# Nanobody variants against a glycoside hydrolase family 95-like protein

The target is a glycoside hydrolase family 95-like protein from unclassified *Caulobacter*, and the binder is a nanobody.

Target sequence: MTEMILQSRNDQIYLLPALPSAWPSGHVTGLRARGAVGVDVSWTRGKLESAVLTAAADGRHHVRYGASAIDLDVKKGQRVRLTARDGVLRRA

Starting nanobody: QVQLQESGGGLVQAGGSLRLSCAASGQTFSTYNIGWFRQAPGKEREFVALISSRGRQIYYADSVQGRFTISRDNAETTVYLQMNSLKPEDTAVYYCAAARRILGPKPSDFDYWGQGTQVTVSS

The two are predicted to dock like this:
Amino acid sequence: MTEMILQSRNDQIYLLPALPSAWPSGHVTGLRARGAVGVDVSWTRGKLESAVLTAAADGRHHVRYGASAIDLDVKKGQRVRLTARDGVLRRA
Amino acid sequence: QVQLQESGGGLVQAGGSLRLSCAASGQTFSTYNIGWFRQAPGKEREFVALISSRGRQIYYADSVQGRFTISRDNAETTVYLQMNSLKPEDTAVYYCAAARRILGPKPSDFDYWGQGTQVTVSS
Repeated sequence: MTEMILQSRNDQIYLLPALPSAWPSGHVTGLRARGAVGVDVSWTRGKLESAVLTAAADGRHHVRYGASAIDLDVKKGQRVRLTARDGVLRRA
Repeated sequence: QVQLQESGGGLVQAGGSLRLSCAASGQTFSTYNIGWFRQAPGKEREFVALISSRGRQIYYADSVQGRFTISRDNAETTVYLQMNSLKPEDTAVYYCAAARRILGPKPSDFDYWGQGTQVTVSS
């Protein structure tokens, strides 16, 4: 179920890679991505509203949402909030 | 096993608010995922909202997103549906339902059902 909301491979993090049409709006907390990253994801009308990444270790992560991508260099303890506007990821 | 009883329904003007409660009895309530469904006259029972047993997964139908909030209090064995900005289209009998696994938003994905509470929204 949660793999439809978040997938993680190597240093790649995929947001909403397979969101079911049956759940057009929702919120999931406590997801885990490789490299000791906690991820909370919210979406509305089938589209990403926000993702909050909480780093438990230093690292580099490539976050993807559809055709959009953003690269993050994070330090232990850092929280990063991402949003999307017209399908384009932004750091908020 | 779990038994469910809804309360909090009633008559309210459009734009108003109601809070529905789904009280549970029986052991292991904290292990169930709880959904709210509604059924308007002449229509099939439709999904409204779902909260997972630990509260980490919350899902809404598109028609209620931003207006309704589902929450749970496992110590009181109760799930709530806060309904704001109510519209006449929200008029229905509201049912809570329990499932051990989150399989989907269909009534057939839920094992135990309450008896329902009527919500009527006047224009």

Nobody has measured binding here: the structures and the effects of every substitution come from a structure prediction model.

## 1. Y59N

The starting design is the first parent. Its Y59, in CDR2, packs its aromatic ring against two target tryptophans, W23 and W43. Y59N puts a small polar amide there instead.

The variant is expected to be a much weaker binder, and the parent stays. The model no longer settles on a reliable pose, so the new contacts can't be read. Asparagine probably offers too little nonpolar surface for the tryptophans.

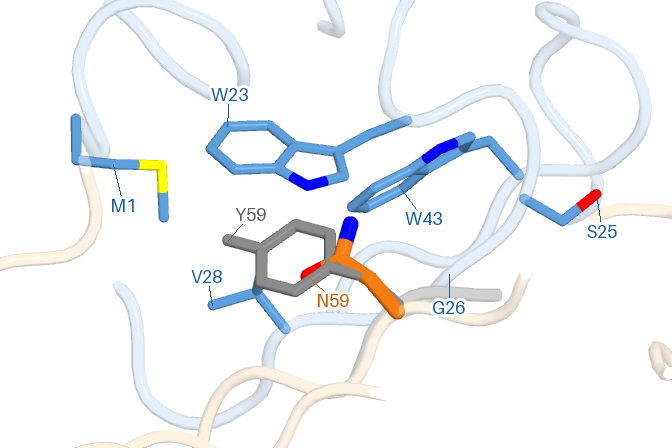
Y59N in close-up, with the old side chain in gray, the new one in orange and target residues including W23 and W43 in blue. The close-ups each come from a single predicted structure, whose polar contacts are dashed; the text counts only contacts that most of the models share.

## 2. Y59R + P105A

This variant changes Y59 again, together with P105 in CDR3, which rests against the target's A22 and W23. Arginine brings length and positive charge to 59; alanine trims 105 to a methyl group.

The pair is predicted to destabilize the complex severely, and neither substitution is kept. The pose is again unreliable. Both changes remove nonpolar surface near W23, a plausible cause, but this variant can't divide the blame.

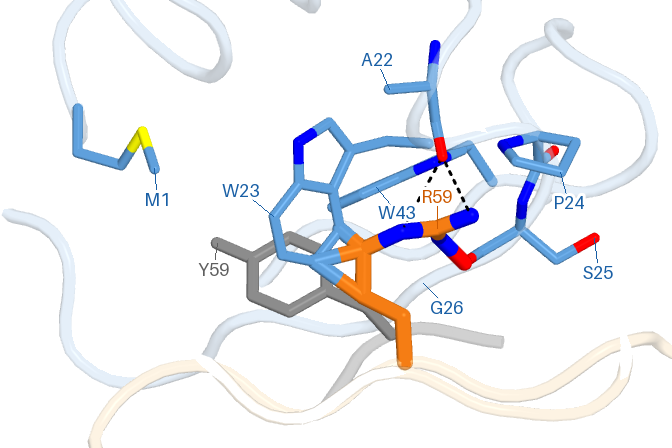
The Y59R half of the double variant, shown with target residues including W23 and W43.

## 3. L103A

L103, in CDR3, makes only a marginal contact with the target's M1. L103A cuts the side chain down to a methyl group.

This one ranks higher than the parent, so A103 is carried forward. The contact with M1 is as slight as before. Leucine was evidently contributing little, but the contacts don't show why removing it helps.

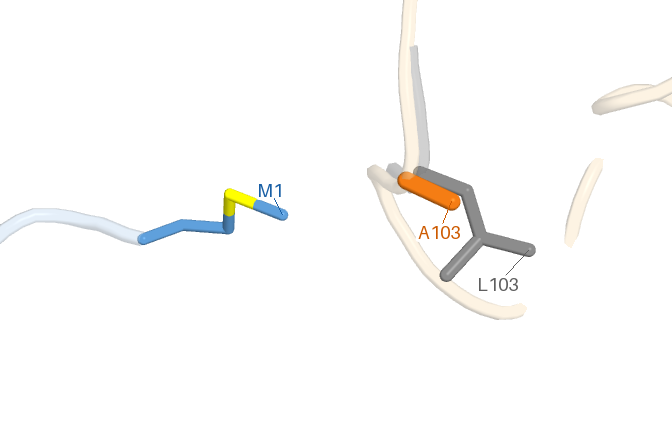
L103A beside target residue M1.

## 4. I58V

I58, in CDR2, does two jobs at the target's H27: its backbone pairs with the H27 backbone through a hydrogen bond, and its side chain packs there too. I58V removes one methylene and keeps the branched, nonpolar character.

The modelled interaction gets stronger, and V58 joins A103 in the parent. Both H27 contacts survive, and the neighboring Q57 now also reaches the target's T2. The slimmer side chain may simply fit better.

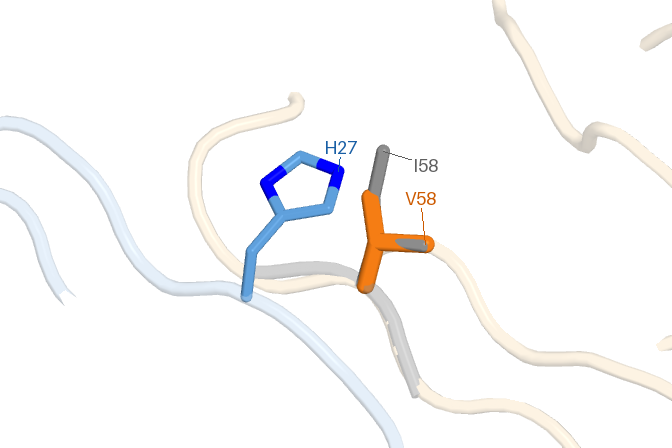
I58V at target residue H27.

## 5. I102Y

I102, in CDR3, packs against the target's W23. I102Y replaces a compact aliphatic side chain with a larger aromatic one carrying a hydroxyl.

Binding is predicted to be badly impaired, and I102 stays. Y102 holds no lasting contact with the target at all. Its extra bulk is the likely problem: more surface is no use if it can't be accommodated.

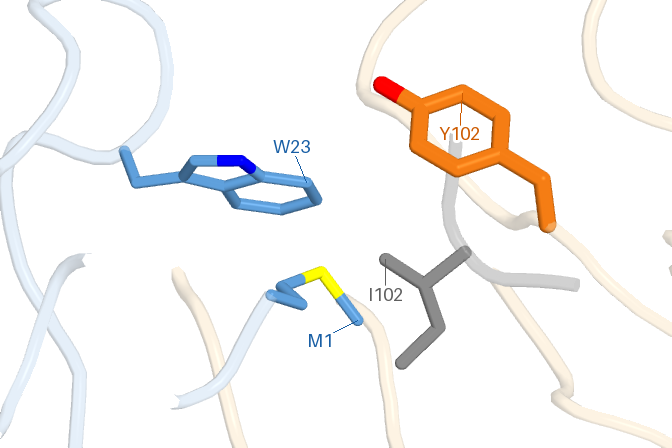
I102Y near target residues M1 and W23.

## 6. I102L

The same isoleucine, still packed against the target's W23, now becomes leucine: the same atoms, branched at a different point.

The variant ranks lower, though the drop is smaller than with tyrosine, and I102 is kept. L102 loses W23 and just grazes M1, while Q57 lets go of T2. Since size and polarity are unchanged, the side chain's shape appears to matter.

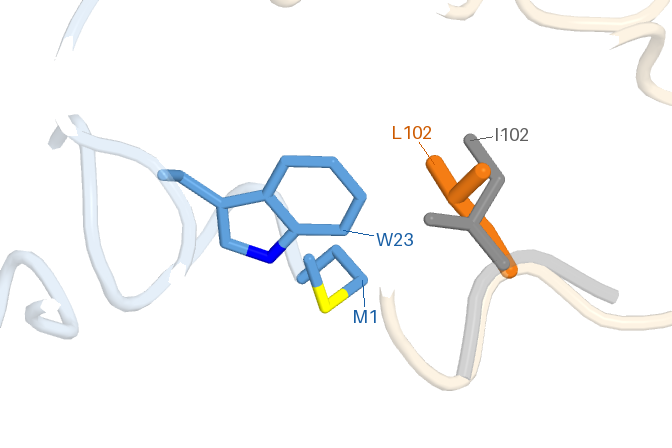
I102L near target residues M1 and W23.

## 7. Q57L + V58S

Two CDR2 neighbors change together. Q57 lies against the target's T2 and V28, and V58 has its backbone hydrogen bond and side-chain packing at H27. Q57L swaps a polar side chain for a greasy one; V58S does roughly the reverse.

The complex is predicted to be strongly destabilized, and both originals stay. No trustworthy pose emerges. Serine's loss of nonpolar surface at H27 may contribute, but the two effects can't be separated.

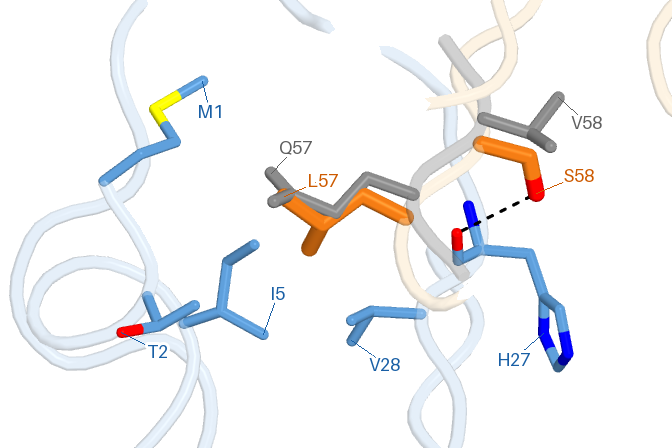
Q57L and V58S with target residues including T2, H27 and V28.

## 8. A103R + G104T

In the parent, A103 has no lasting contact with the target, and G104 only brushes W23. This CDR3 pair adds a long, charged side chain at 103 and a small, branched one at 104.

The variant is expected to be a stronger binder, and both substitutions enter the parent. The backbone of R103 now hydrogen-bonds to the target's W23, T104 touches W23 as lightly as G104 did, and Y59 gains M1 while Q57 loses T2. The new bond comes from the backbone, not the arginine side chain, so the gain may reflect a resettled loop. Which substitution matters more is unknown.

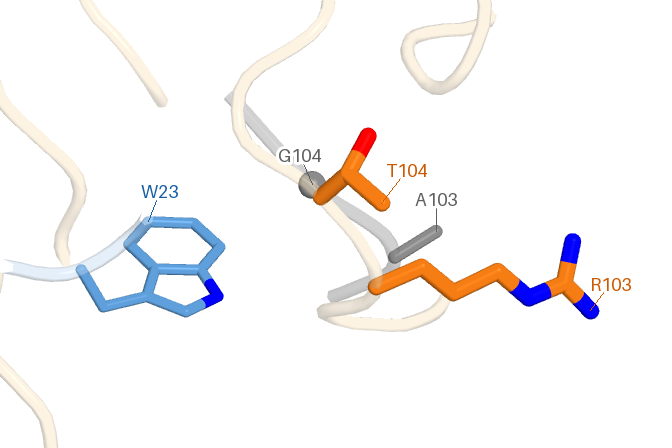
A103R and G104T beside target residue W23.

## 9. P105R

P105 still packs against the target's A22 and W23. P105R exchanges its compact ring for a long, charged chain.

Predicted binding falls sharply, and proline stays. R105 isn't idle: its side chain hydrogen-bonds to the backbone of A22 and still lies against W23. However, R103 loses its backbone bond to W23. One new polar contact apparently doesn't repay the disturbance of bringing a large charged group here.

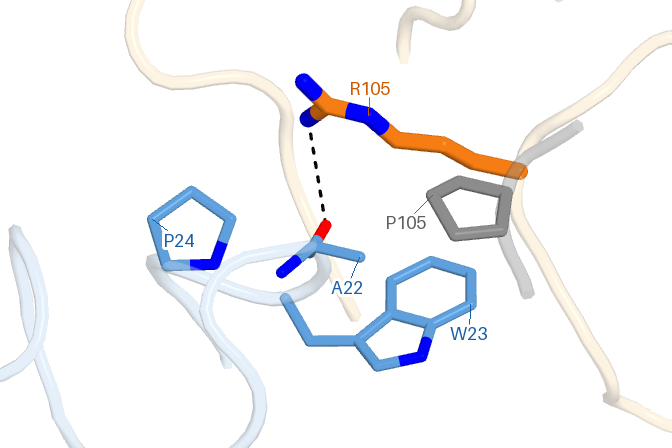
P105R with target residues A22, W23 and P24.

## 10. Y59H + I102F

Y59 now packs against the target's M1, W23 and W43, and I102 against M1 and W23. Y59H gives a smaller, more polar ring; I102F gives a larger, flat one.

The pair ranks far below the parent, which is unchanged. H59 keeps both tryptophans but loses M1, and F102 keeps both of its partners. So small a change in contacts doesn't account for so large a drop, and the two substitutions can't be told apart.

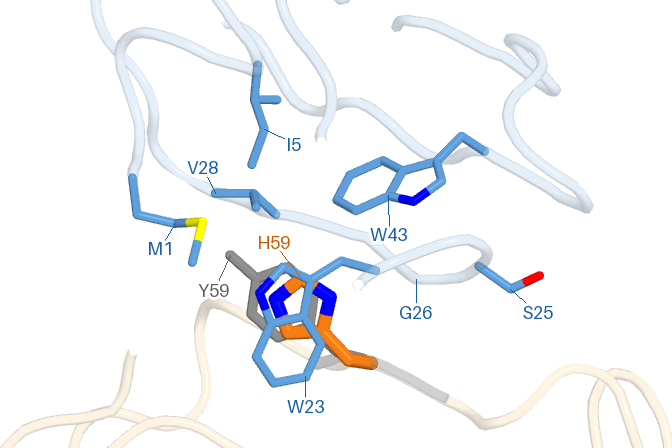
The Y59H half of the variant, with target residues including M1, W23 and W43.

## 11. P105W

P105, against the target's A22 and W23, is replaced by the largest natural side chain. P105W could in principle add aromatic contact with W23.

Instead, the complex is predicted to be greatly destabilized, and P105 remains. The model finds no dependable pose. Tryptophan is probably too big for the space that proline fills.

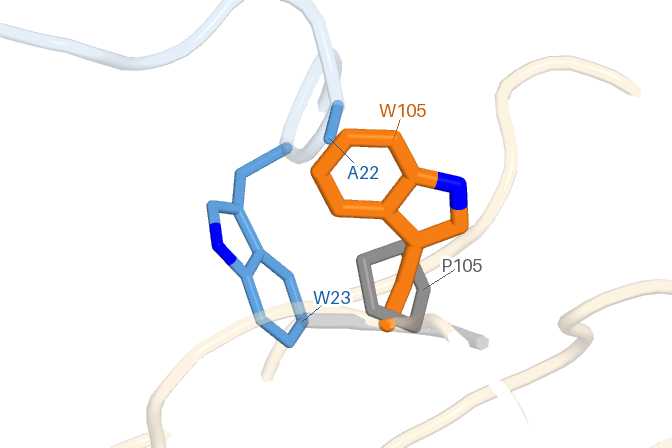
P105W with target residues A22 and W23.

## 12. Y59M + I102Y

Here Y59, which touches the target's M1, W23 and W43, becomes a flexible, nonpolar methionine, while I102, on M1 and W23, becomes tyrosine.

A much weaker binder is expected, and neither substitution is adopted. The pose can't be trusted. I102Y alone already did heavy damage in an earlier parent, so it may well be enough to explain this, though Y59M could add to it.

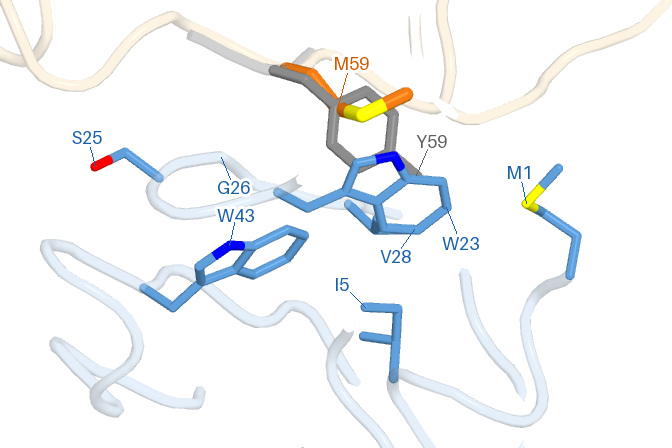
The Y59M half of the variant, with target residues including M1, W23 and W43.

## 13. Y59R

This variant tests arginine at 59 by itself, in place of the tyrosine on the target's M1, W23 and W43.

The modelled interaction gets far weaker, and Y59 stays. R59 still lies along both tryptophans but drops M1, and L50, also in CDR2, comes away from W23. A charged chain seems a poor substitute for an aromatic ring, even where it reaches the same partners.

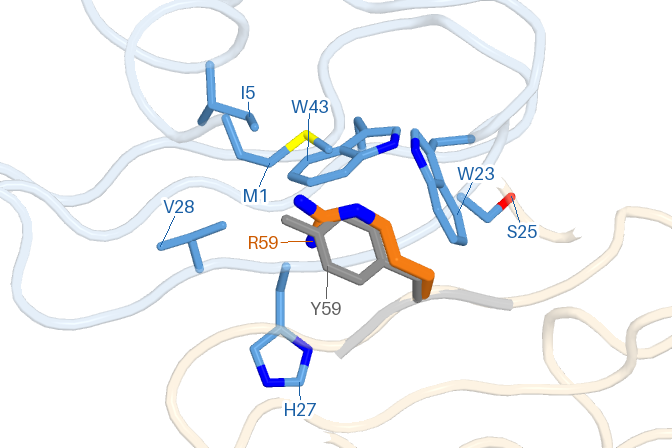
Y59R with target residues including M1, W23 and W43.

## 14. V58T + Y59F

V58 holds the target's H27 by backbone bond and side-chain packing; Y59 covers M1, W23 and W43. V58T keeps nearly the same size but adds a hydroxyl, whereas Y59F keeps the ring and removes one.

Together they are predicted to impair binding severely, so the parent stands. With no reliable pose, the contacts offer no explanation, and the pair alone doesn't show which substitution is responsible.

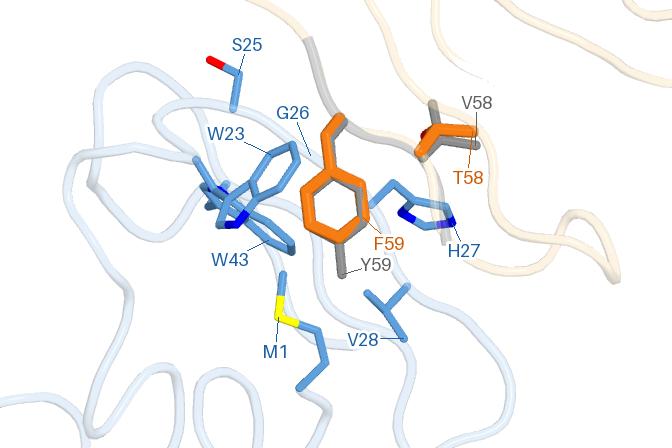
V58T and Y59F with target residues including H27, W23 and W43.

## 15. Y59F

Now the tyrosine on the target's M1, W23 and W43 loses only its hydroxyl, with V58 left in place.

The variant ranks level with the parent, so there is no reason to switch and Y59 stays. F59 keeps all three contacts, although I102 loses M1 and R103 loses its backbone bond to W23. The ring appears to do most of the work. This also points to V58T, alone or in combination, as the trouble in the previous variant.

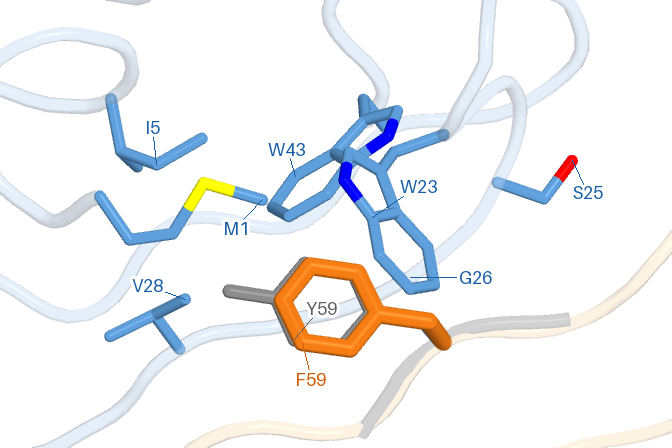
Y59F with target residues including M1, W23 and W43.

## 16. Y59D + T104R

Y59D places a short, negatively charged side chain where the tyrosine meets the target's M1, W23 and W43. T104R lengthens and charges a CDR3 residue that only skims W23.

The pair is expected to bind far more weakly, and neither change is kept. No pose is dependable. Aspartate's charge and missing ring suit this nonpolar patch badly, but the share due to T104R is unknown.

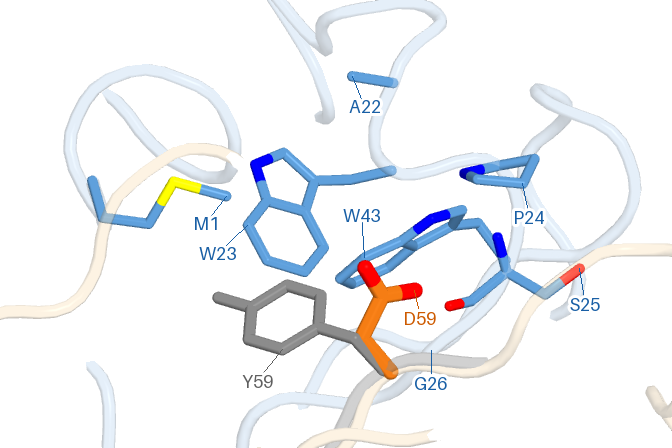
Y59D laid onto the earlier design's pose, with target residues including M1, W23 and W43.

## 17. Y59M

Methionine at 59 is now tried alone against the target's M1, W23 and W43.

It ranks far lower, and tyrosine holds its place. M59 still packs against M1 and W23 but loses W43. Being nonpolar is evidently not enough; a flexible chain doesn't replace the broad face of an aromatic ring.

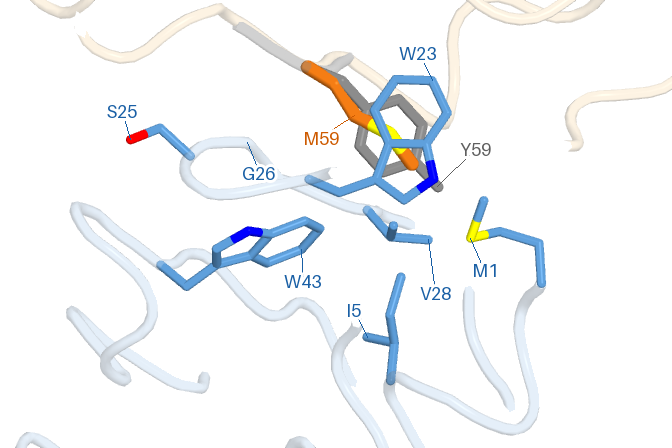
Y59M with target residues including M1, W23 and W43.

## 18. P105Y

The proline on the target's A22 and W23 becomes tyrosine, an aromatic side chain smaller than tryptophan but still much larger than proline.

Binding is predicted to suffer badly, and P105 is retained. Again there is no reliable pose, which fits the idea that bulk is poorly tolerated here.

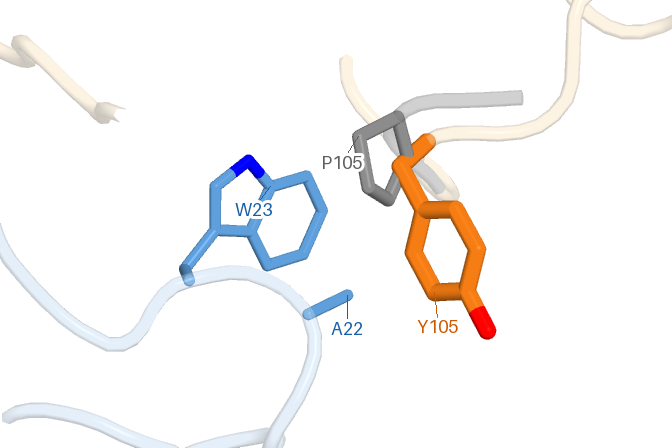
P105Y with target residues A22 and W23.

## The best design

The best design is the parent set by A103R + G104T. Relative to the start it carries I58V, L103R and G104T, and it is predicted to be a far stronger binder.

Final nanobody: QVQLQESGGGLVQAGGSLRLSCAASGQTFSTYNIGWFRQAPGKEREFVALISSRGRQVYYADSVQGRFTISRDNAETTVYLQMNSLKPEDTAVYYCAAARRIRTPKPSDFDYWGQGTQVTVSS

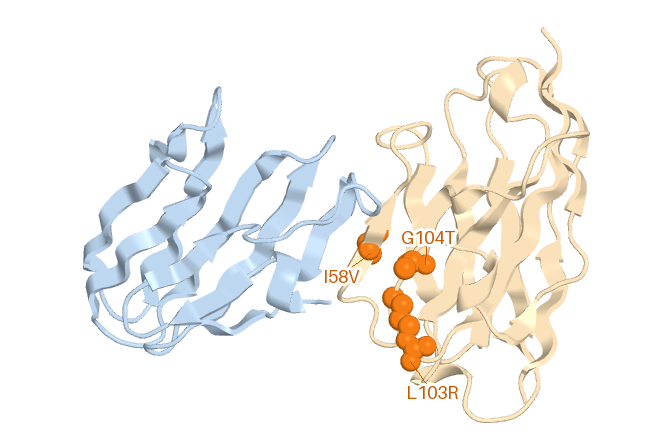
The whole final complex, with the target in pale blue, the binder in pale orange and the side chains that differ from the start as orange spheres.

## What this target wants from a binder

The predictions favor a nonpolar, well-shaped surface around the target's W23, with M1, A22 and W43 beside it. Position 59 wants an aromatic ring: phenylalanine matches tyrosine, while arginine and methionine fail alone, and asparagine does too. Histidine and aspartate also fare badly, but only in pairs.

Position 102 favors isoleucine. Leucine is worse and tyrosine much worse; phenylalanine was tried only alongside Y59H. Position 105 favors proline, and arginine, tryptophan and tyrosine all look too large. Alanine there remains unresolved, since it was paired with the harmful Y59R.

At H27, position 58 favors a branched, nonpolar side chain, with valine ahead of isoleucine. Serine and threonine appear only in failed pairs, though the neutral result for Y59F casts suspicion on threonine. Backbone hydrogen bonds from R56, V58 and Y60 to the target's T29, H27 and S25 run alongside, so substitutions that might disturb this stretch are risky.

Positions 103 and 104 are more permissive. Alanine beats leucine at 103, and arginine with threonine at 104 does better still, as a pair. Near the target's R45, the binder's acidic D62 makes sense by charge, but no variant tests it. Above all, avoid putting charge at 59 or bulk at 105, even when the new side chain seems to find a contact.